# Antibody edits against a response regulator receiver protein

The target is a response regulator receiver protein from Pseudomonadota.

Target sequence: MSLRVLLVDDSKVSRLALTKSLRKIDESLQISEVNSADAAEQHLANENVDLMLIDFNMPERDGLELAEVVTATYPHIKQTLVTANIQDAIRERAAEMGLAFIGKPVKPEELANIIGG

Starting antibody Fv, with heavy (HC) and light (LC) chains each numbered sequentially: VH: QVQLQQSGPRLVRPSQTLSLTCAISGDSVSGRTVLWSWIRQSPSRGLEWLGRTRYFFFWLNDYAVSVKSRITVNPDTSRNQFTLQLNSVTPEDTALYYCARTRFYRSGSGLKRSSYWGQGTLVTVSS VL: QSALTQPASVSGSPGQSITISCTGTSSDVEYNDYFNWYQQHPDKAPKVLLYEVSKRASGVSSRFSGSKSGNTASLTISGLQAEDQADYHCSSVASGSTRVFGGGTKLTVL

Predicted complex (target, then binder):
């Protein structure tokens, strides 16, 4: 049974890089992509997702705001915040919410741990 | 219903600091589903987004690259307002300054947006 | 220059449809859906018409519609009316989650 992964990031270049790295780890992953928090919520209303990789820096609604909604509404989804923004406040809040946290540029071993764990 | 009331000086001398205030009624500056923005408009430059502040567990600010070294947007929860501070102004900063609220809310099956702009404050920078 | 390019002016007759373009010049603008459209009458603040390319703001007539193809967003006004004469602005998000505006388009209804 393949994992259903949702990538949430407003940068297509970032999503392409993440998809490429994920495919190297497990070619069977079912990967969907959205470019905003709004689009993510719409996707989740219509499709089942096992794992989300969420960028913090998105226009208007950030990744932590989205993660709060997902935690409240879809508690079964494993969430990872993936961001170039490594401020301690963001990391600490992610930890309090039970999110995994990966800094950009993303290391392959960190993605493998998220997928395998 | 939200109301945004702008205040501040209409004339500022070059090299001084431009300070504007946007007082809020009918909403909270620390609302979790709201963005508070400053935008300006001039004949030569058109509309320019300057920056915004919002609250989500902590205050988050984003600023336009063109003014990033000179701008601060400050929320004030005790007075329910937010301010623009633009340092080291030049005549190029002469513009009509707007504050604006963008609110996210759920309606039916989706998340929607409403935006409300103040009427603007014309600020002239000259000697 | 501006990261978003709009024509300086467009014109149309009552009852016609017109389209205003807004073209991004960077890859971050080309690949995002954060295009907004604004209407501004003389001496008034801008009013949001559309957000996220095609979603109408509350109270906006269905005569206003939006689309995007590649790095170009389009505002279409059908059944042109005299009150549609105004300035129209687009905006989008550039890298770093900053918002940028186009230069604006003056619509004249003849």
């Amino acid at each position: 049974m393949s994992l259903r992964v949702l990538l949430v990031d407003d940068s297509k270049v970032s999503r392409l890089a993440l998809t490429k790295s994920l495919r190297k780890i497990d070619e069977s992953l079912q990967i969907s992509e959205v470019n905003s928090a709004d689009a993510a919520e719409q996707h989740l209303a219509n499709e089942n997702v096992d794992l989300m990789l969420i960028d913090f820096n998105m226009p208007e609604r950030d990744g932590l705001e989205l993660a709060e909604v997902v935690t409240a509404t879809y508690p079964h989804i494993k969430q990872t915040l993936v961001t170039a923004n490594i401020q301690d406040a963001i990391r600490e809040r992610a930890a309090e919410m039970g999110l995994a946290f990966i800094g950009k540029p993303v290391k392959p071993e960190e993605l493998a741990n998220i997928i395998g764990g | 219903q939200v109301q945004l009331q702008q205040s501040g000086p209409r004339l500022v001398r070059p090299s001084q600091t431009l300070s504007l205030t946007c007082a809020i009624s009918g909403d909270s500056v620390s609302g979790r589903t709201v963005l508070w923005s400053w935008i300006r408009q001039s004949p030569s430059r058109g509309l320019e987004w300057l920056g915004r502040t919002r609250y989500f567990f902590f205050w988050l600010n984003d600023y336009a690259v063109s003014v990033k070294s000179r701008i601060t947007v400050n929320p004030d929860t005790s007075r329910n307002q937010f301010t623009l501070q633009l340092n080291s102004v030049t005549p190029e900063d002469t513009a009509l300054y707007y504050c604006a609220r963008t609110r996210f809310y759920r309606s039916g099956s989706g998340l929607k947006r409403s935006s409300y702009w103040g009427q603007g404050t014309l600020v002239t920078v000259s000697s | 220059q501006s990261a978003l390019t709009q024509p300086a002016s467009v014109s149309g007759s009552p009852g016609q449809s017109i389209t205003i373009s807004c073209t991004g010049t960077s890859s971050d603008v080309e690949y995002n859906d954060y295009f907004n459209w604004y209407q501004q009458h003389p001496d008034k603040a801008p009013k949001v018409l559309l957000y996220e390319v095609s979603k109408r703001a509350s109270g906006v007539s269905s005569r206003f519609s939006g689309s995007k193809s590649g790095n170009t967003a389009s505002l279409t006004i059908s059944g042109l009316q005299a009150e549609d004469q105004a300035d129209y602005h687009c905006s989008s998000v550039a890298s770093g989650s900053t918002r940028v505006f186009g230069g604006g388009t003056k619509l004249t209804v003849l």

No experiment stands behind these structures or binding outcomes; all are computed predictions.

## HC CDR2 and the LC loops

The first mutant takes HC Phe57 to Pro and LC Ser97 to Thr. The phenylalanine rests against target Arg93, while the serine grazes target Asn57, Met58 and Pro59. Compared with the starting design, binding is predicted to be worse. No reliable pose emerges to explain why, and neither edit is kept.

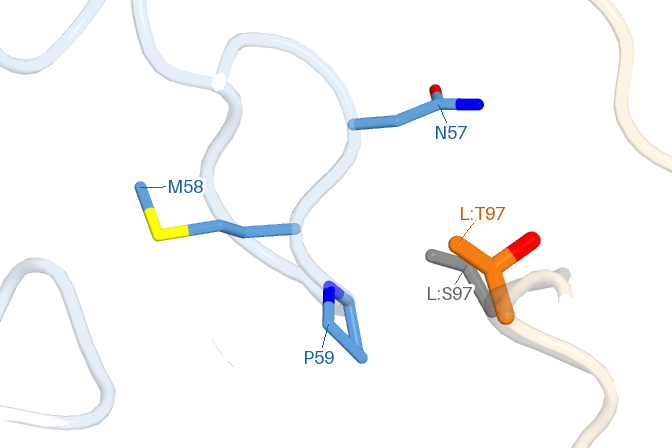
LC Ser97 to Thr beside target Asn57, Met58 and Pro59, with the old side chain gray, the new one orange and target residues blue. The close-ups each come from a single predicted structure, whose polar contacts are dashed; only those that persist from model to model count as bonds in the text.

Next come HC Phe57 to Gln, at the contact with target Arg93, and LC Tyr34 to Ile. The tyrosine lies against target Asp10, Ser36 and Pro59 and hydrogen bonds to the backbone of target Asn35. The pair is a large setback for predicted binding and is dropped. The complex is uncertain, though isoleucine can supply neither a flat ring nor a hydroxyl.

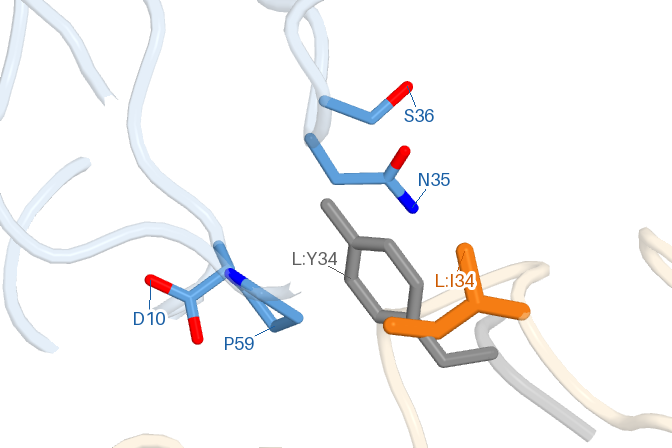
LC Tyr34 to Ile, laid onto the earlier pose, with target Asp10, Asn35, Ser36 and Pro59.

## HC CDR3 and the CDR1 loops

This mutant combines HC Arg106 to Asp, HC Leu111 to Glu and HC Arg113 to Ser. HC Arg106 forms a salt bridge with target Glu41, the leucine touches target Arg61, and HC Arg113 bridges target Asp38 and Glu60. With these edits, the binder's hold is expected to loosen sharply, so they are discarded. No dependable pose results. Removing positive charges and adding negative ones probably repels this acidic surface.

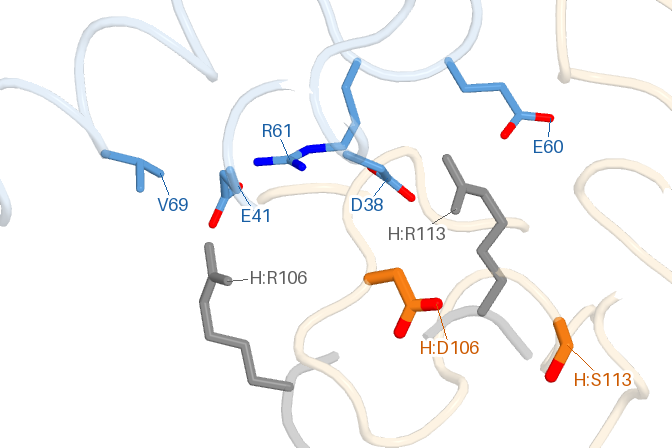
HC Arg106 to Asp and HC Arg113 to Ser, laid onto the earlier pose, with target Asp38, Glu41, Glu60 and Arg61.

The next edits are HC Arg103 to Gln, HC Leu111 to Tyr and LC Asn36 to Trp. The arginine has no stable target contact, the leucine meets target Arg61, and the asparagine brushes target Glu60. Against the starting design, computed binding is better, making this the best design so far.

HC Gln103 still lacks a steady partner, HC Tyr111 leans on target Glu41, and LC Trp36 hydrogen bonds to target Glu60. HC Arg54 trades its salt bridge with target Glu65 for a bond to the target Glu60 backbone. The larger aromatics may fill the interface better, but no edit can be credited alone.

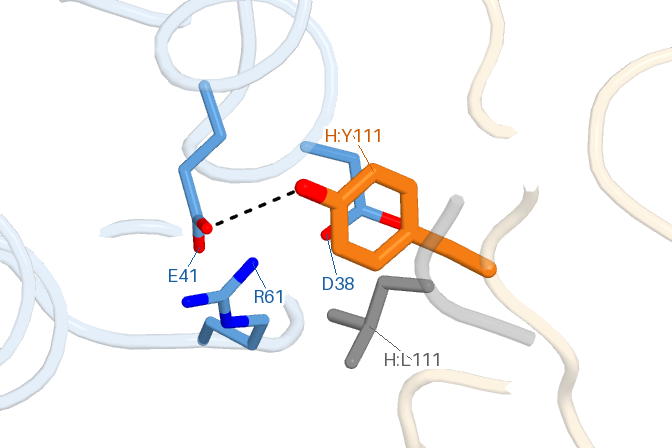
HC Leu111 to Tyr beside target Asp38, Glu41 and Arg61.

HC Val29 to Ile alters a residue with no lasting target contact. Introduced into this binder, it improves predicted binding and is carried forward. The isoleucine makes no steady contact either, but HC Arg32 takes over the salt bridge to target Asp62 from HC Arg54, which gains a hydrogen bond to target Asn57. The extra methyl group may act indirectly, by adjusting how the loops sit.

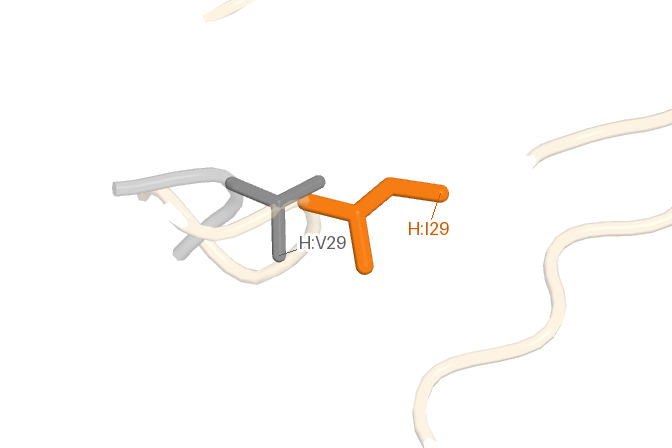
HC Val29 to Ile, with no target residue near enough to draw.

HC Phe104 to Tyr adds a hydroxyl to a ring lying on target Glu60 and Arg61. With it present, the modelled hold loosens, so phenylalanine stays. Tyrosine keeps the same partners, and the contacts offer no clear explanation.

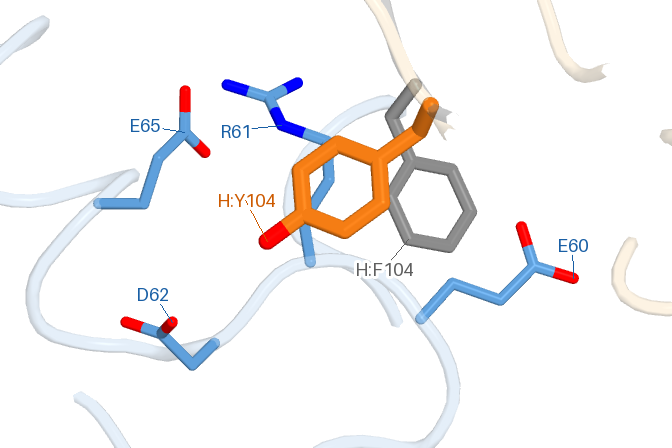
HC Phe104 to Tyr among target Glu60, Arg61, Asp62 and Glu65.

HC Arg106 to His changes a residue that pairs with target Glu41 but also sits near the like-charged target Arg61. Against the best design so far, predicted binding is far worse, and the edit is rejected. The pose is unresolved. Shorter and mostly neutral, histidine probably forfeits a salt bridge worth more than any relief from repulsion.

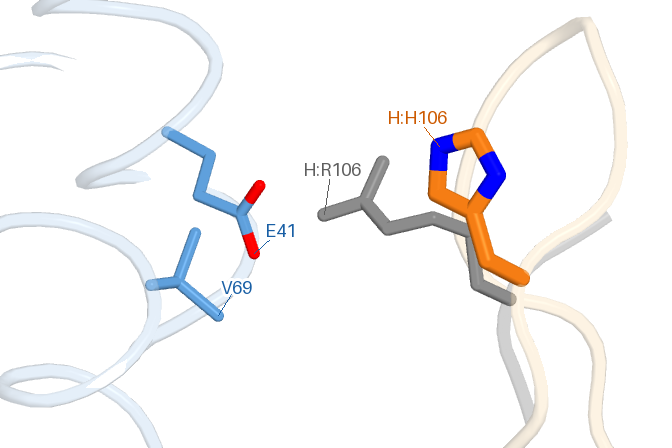
HC Arg106 to His with target Glu41 and Val69.

## Around the target loop from Phe56 to Asp62

This mutant carries HC Phe56 to His, HC Phe58 to Arg and HC Arg113 to Ser. HC Phe56 touches target Phe56 and Leu64, HC Phe58 covers target Gln87, Ala89 and Ile90, and HC Arg113 pairs with target Asp38 and Glu60. Together the edits are a major setback for computed binding and are dropped.

HC His56 hydrogen bonds to target Asp62 and touches target Leu64 and Glu65. HC Arg58 retains only target Ala89, and HC Ser113 has no steady partner. Lost hydrophobic packing and salt bridges probably outweigh the gains.

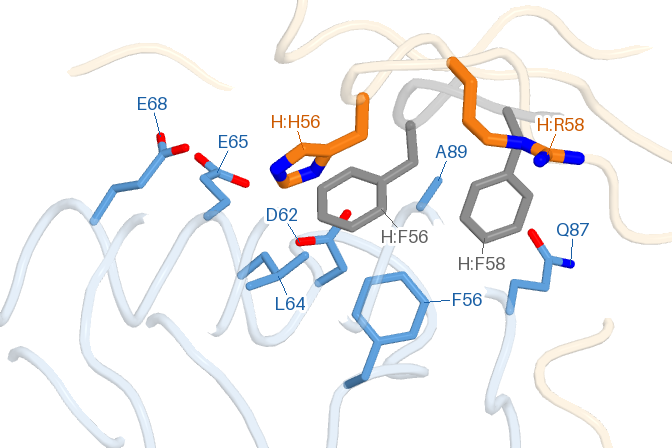
HC Phe56 to His and HC Phe58 to Arg with target Phe56, Asp62, Leu64, Glu65 and Ala89.

HC Phe104 to Ser replaces the ring over target Glu60 and Arg61 with a small polar group. The hold is expected to loosen greatly, and the edit is set aside. There is no trustworthy pose, but together with the milder tyrosine result, this suggests the site prefers a bulky, nonpolar ring.

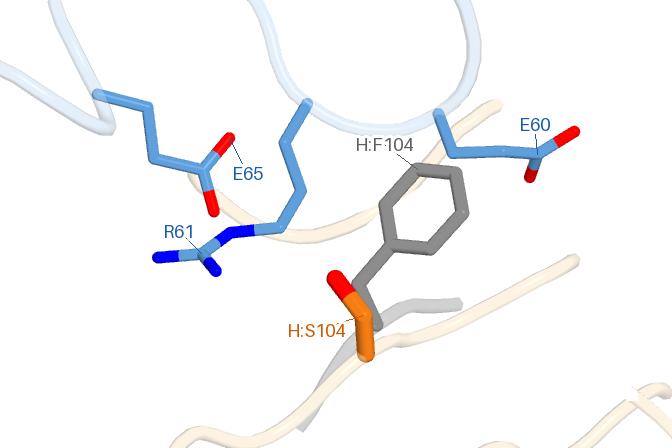
HC Phe104 to Ser beside target Glu60, Arg61 and Glu65.

HC Arg52 to Phe comes with LC Asp33 to Tyr. The arginine rests on target Pro59, and the aspartate just reaches target Asn35. Compared with the best design so far, modelled binding is far worse, so neither is kept. Rigid rings may fit poorly here, but without a settled pose the cause stays open.

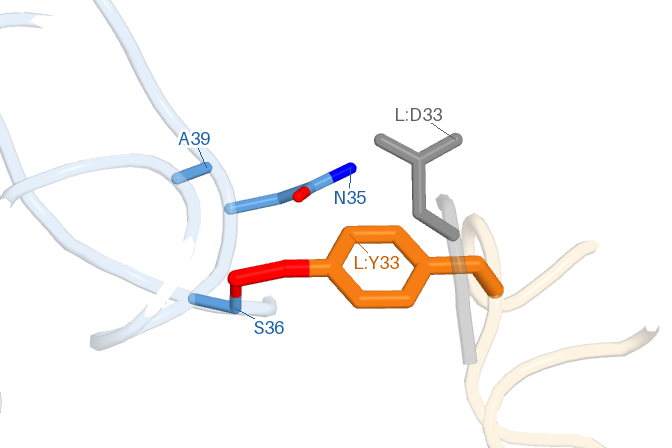
LC Asp33 to Tyr near target Asn35, Ser36 and Ala39.

The next mutant takes HC Arg32 to Phe, HC Arg54 to Tyr and HC Phe58 to Arg. HC Arg32 pairs with target Asp62, while HC Arg54 hydrogen bonds to target Asn57 and the backbone of target Met58 and Glu60. HC Phe58 covers target Gln87, Ala89 and Ile90. The combination is a severe setback for predicted binding and is discarded. No clear pose forms, plausibly because polar bonds and hydrophobic packing are disturbed together.

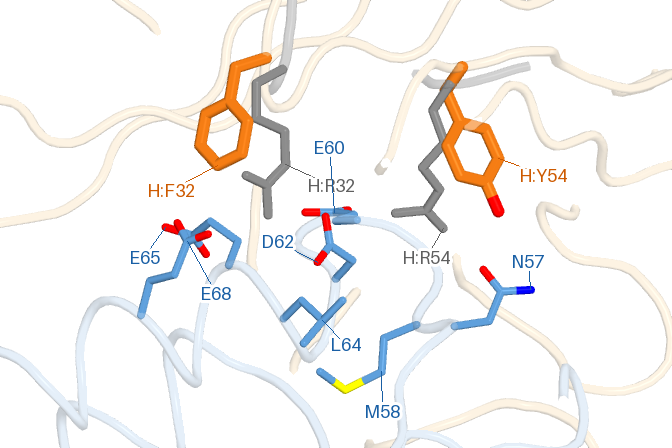
HC Arg54 to Tyr and HC Arg32 to Phe, laid onto the earlier pose, with target Asn57, Met58, Glu60 and Asp62.

HC Arg54 to Ile changes only the arginine bonded to target Asn57, Met58 and Glu60. With this edit, the computed hold loosens sharply, so arginine stays. The binder adopts a different pose, where isoleucine merely grazes target Val69 and Thr73. The arginine's hydrogen bonds likely help set the binding orientation.

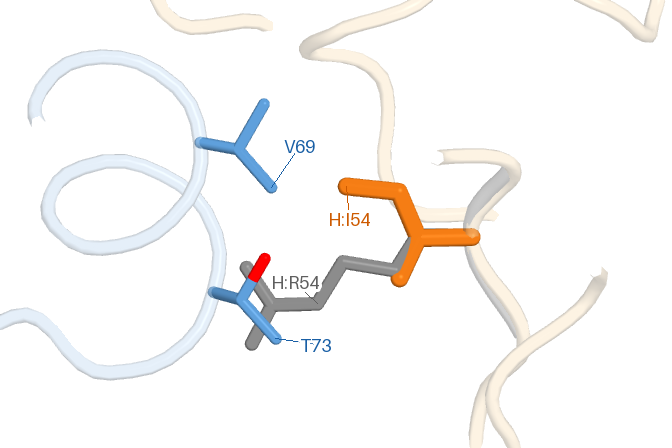
HC Arg54 to Ile, with the old binder laid onto the new pose, near target Val69 and Thr73.

HC Phe57 to His is paired with LC Tyr34 to Phe. The phenylalanine contacts target Arg93; the tyrosine spans target Asp10, Ser36, Pro59 and Glu60 and bonds to the target Asn35 backbone. Against the best design so far, binding is predicted to be far worse, with no reliable pose, and both edits are dropped. Losing the hydroxyl may matter, but both replacements of LC Tyr34 come with an HC Phe57 edit, so its role is not isolated.

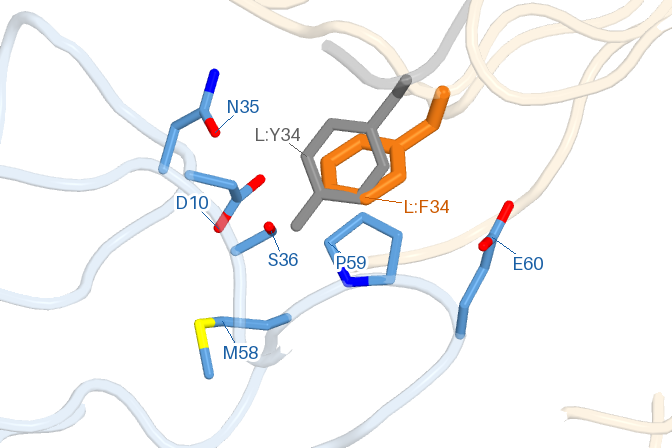
LC Tyr34 to Phe with target Asp10, Asn35, Ser36, Pro59 and Glu60.

## Contacts near target Glu65

This mutant has HC Tyr111 to Ile and LC Arg99 to Gly. The tyrosine now lies on target Arg61 and Glu65, hydrogen bonding to the latter, and the arginine forms a salt bridge with target Glu60. The pair is a setback for modelled binding and is not kept. HC Ile111 touches target Asp38 instead, and LC Gly99 has no stable contact. Either lost polar interaction could contribute.

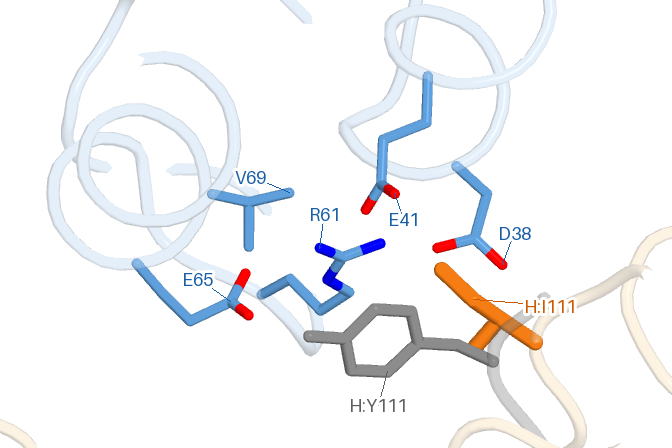
HC Tyr111 to Ile among target Asp38, Glu41, Arg61 and Glu65.

HC Arg32 to Gln and HC Thr33 to Arg move a positive charge along the loop. The original arginine pairs with target Asp62, and the threonine brushes target Glu65. With both edits, the hold is predicted to loosen, and they are set aside. HC Arg33 gains a salt bridge to target Glu65, but HC Gln32 disengages. HC Arg54 turns to target Asp62 and gives up its bonds to target Asn57, Met58 and Glu60, apparently a poor trade.

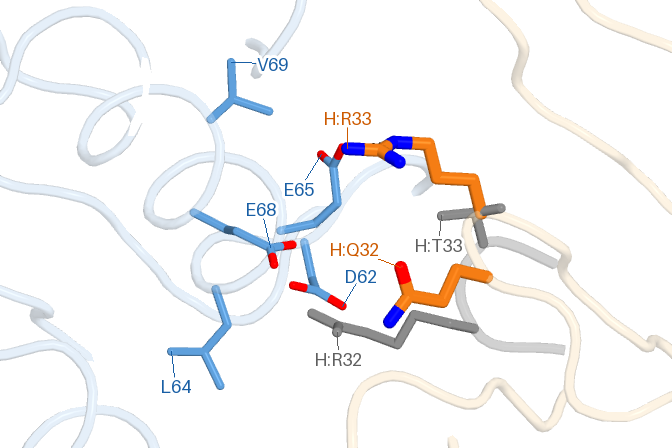
HC Thr33 to Arg and HC Arg32 to Gln with target Asp62, Leu64, Glu65 and Glu68.

HC Thr33 to Gly comes with HC Phe57 to Pro. The threonine lightly touches target Glu65, and the phenylalanine rests on target Arg93. Against the best design so far, computed binding is better, and both edits are carried forward. Neither new residue holds a target contact, but HC Phe58 now also meets target Phe56. Flexible glycine and constrained proline may reshape the loops, though their shares cannot be separated.

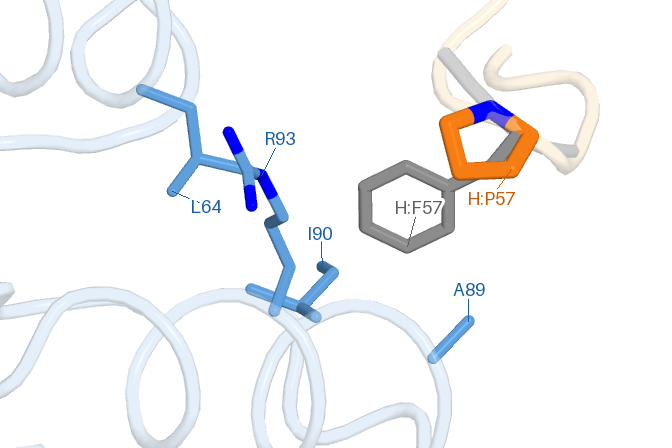
HC Phe57 to Pro near target Leu64, Ala89, Ile90 and Arg93.

## LC CDR3

LC Ser97 to Thr now appears alone. In this design the serine hydrogen bonds to target Asp10 and the target Asn57 backbone, and touches target Pro59. The edit is a setback for predicted binding, so serine stays. Threonine lies against target Asn57, Met58 and Pro59 without either bond, perhaps because its methyl group turns the hydroxyl away. It may also have hurt the first mutant, although that background differs.

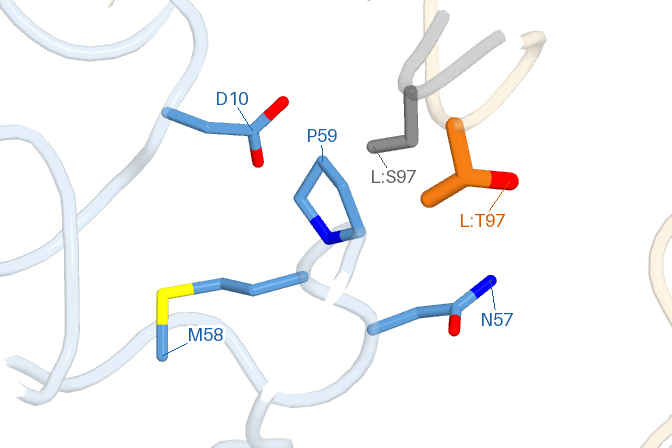
LC Ser97 to Thr with target Asp10, Asn57, Met58 and Pro59.

## The whole interface

The overall best design carries HC Val29 to Ile, HC Thr33 to Gly, HC Phe57 to Pro, HC Arg103 to Gln, HC Leu111 to Tyr and LC Asn36 to Trp. It is predicted to bind far better than the start, and its interface is modelled with confidence.

Final sequence: VH: QVQLQQSGPRLVRPSQTLSLTCAISGDSISGRGVLWSWIRQSPSRGLEWLGRTRYFPFWLNDYAVSVKSRITVNPDTSRNQFTLQLNSVTPEDTALYYCARTQFYRSGSGYKRSSYWGQGTLVTVSS VL: QSALTQPASVSGSPGQSITISCTGTSSDVEYNDYFWWYQQHPDKAPKVLLYEVSKRASGVSSRFSGSKSGNTASLTISGLQAEDQADYHCSSVASGSTRVFGGGTKLTVL

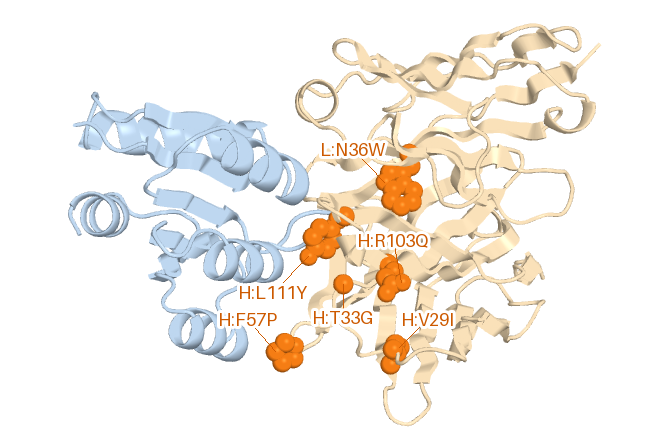
The whole final complex, with the target pale blue, the binder pale orange and side chains that differ from the start as orange spheres.

The predictions favor long, positive side chains facing the target's acids: HC Arg32 at target Asp62 and Glu68, HC Arg106 at target Glu41, HC Arg113 at target Asp38 and Glu60, and LC Arg99 at target Glu60. They also favor well-placed hydrogen bond donors along the target loop around Asn57, especially HC Arg54 and the small LC Ser97.

Aromatic rings supply much of the modelled packing. Nonpolar rings suit HC Phe56, Phe58 and Phe104, while HC Tyr111, LC Tyr34 and LC Trp36 combine packing with hydrogen bonds. Among these contact residues, the evidence is clearest for HC Arg54, Phe104 and Arg106 and LC Ser97, each edited alone.

The predictions argue against stripping the contacting arginines, placing acids opposite the acidic surface, or assuming that an added hydroxyl or methyl is harmless at a close contact. They favor keeping this network and adjusting nearby loop positions, such as HC 29, 33 and 57, which may help without touching the target.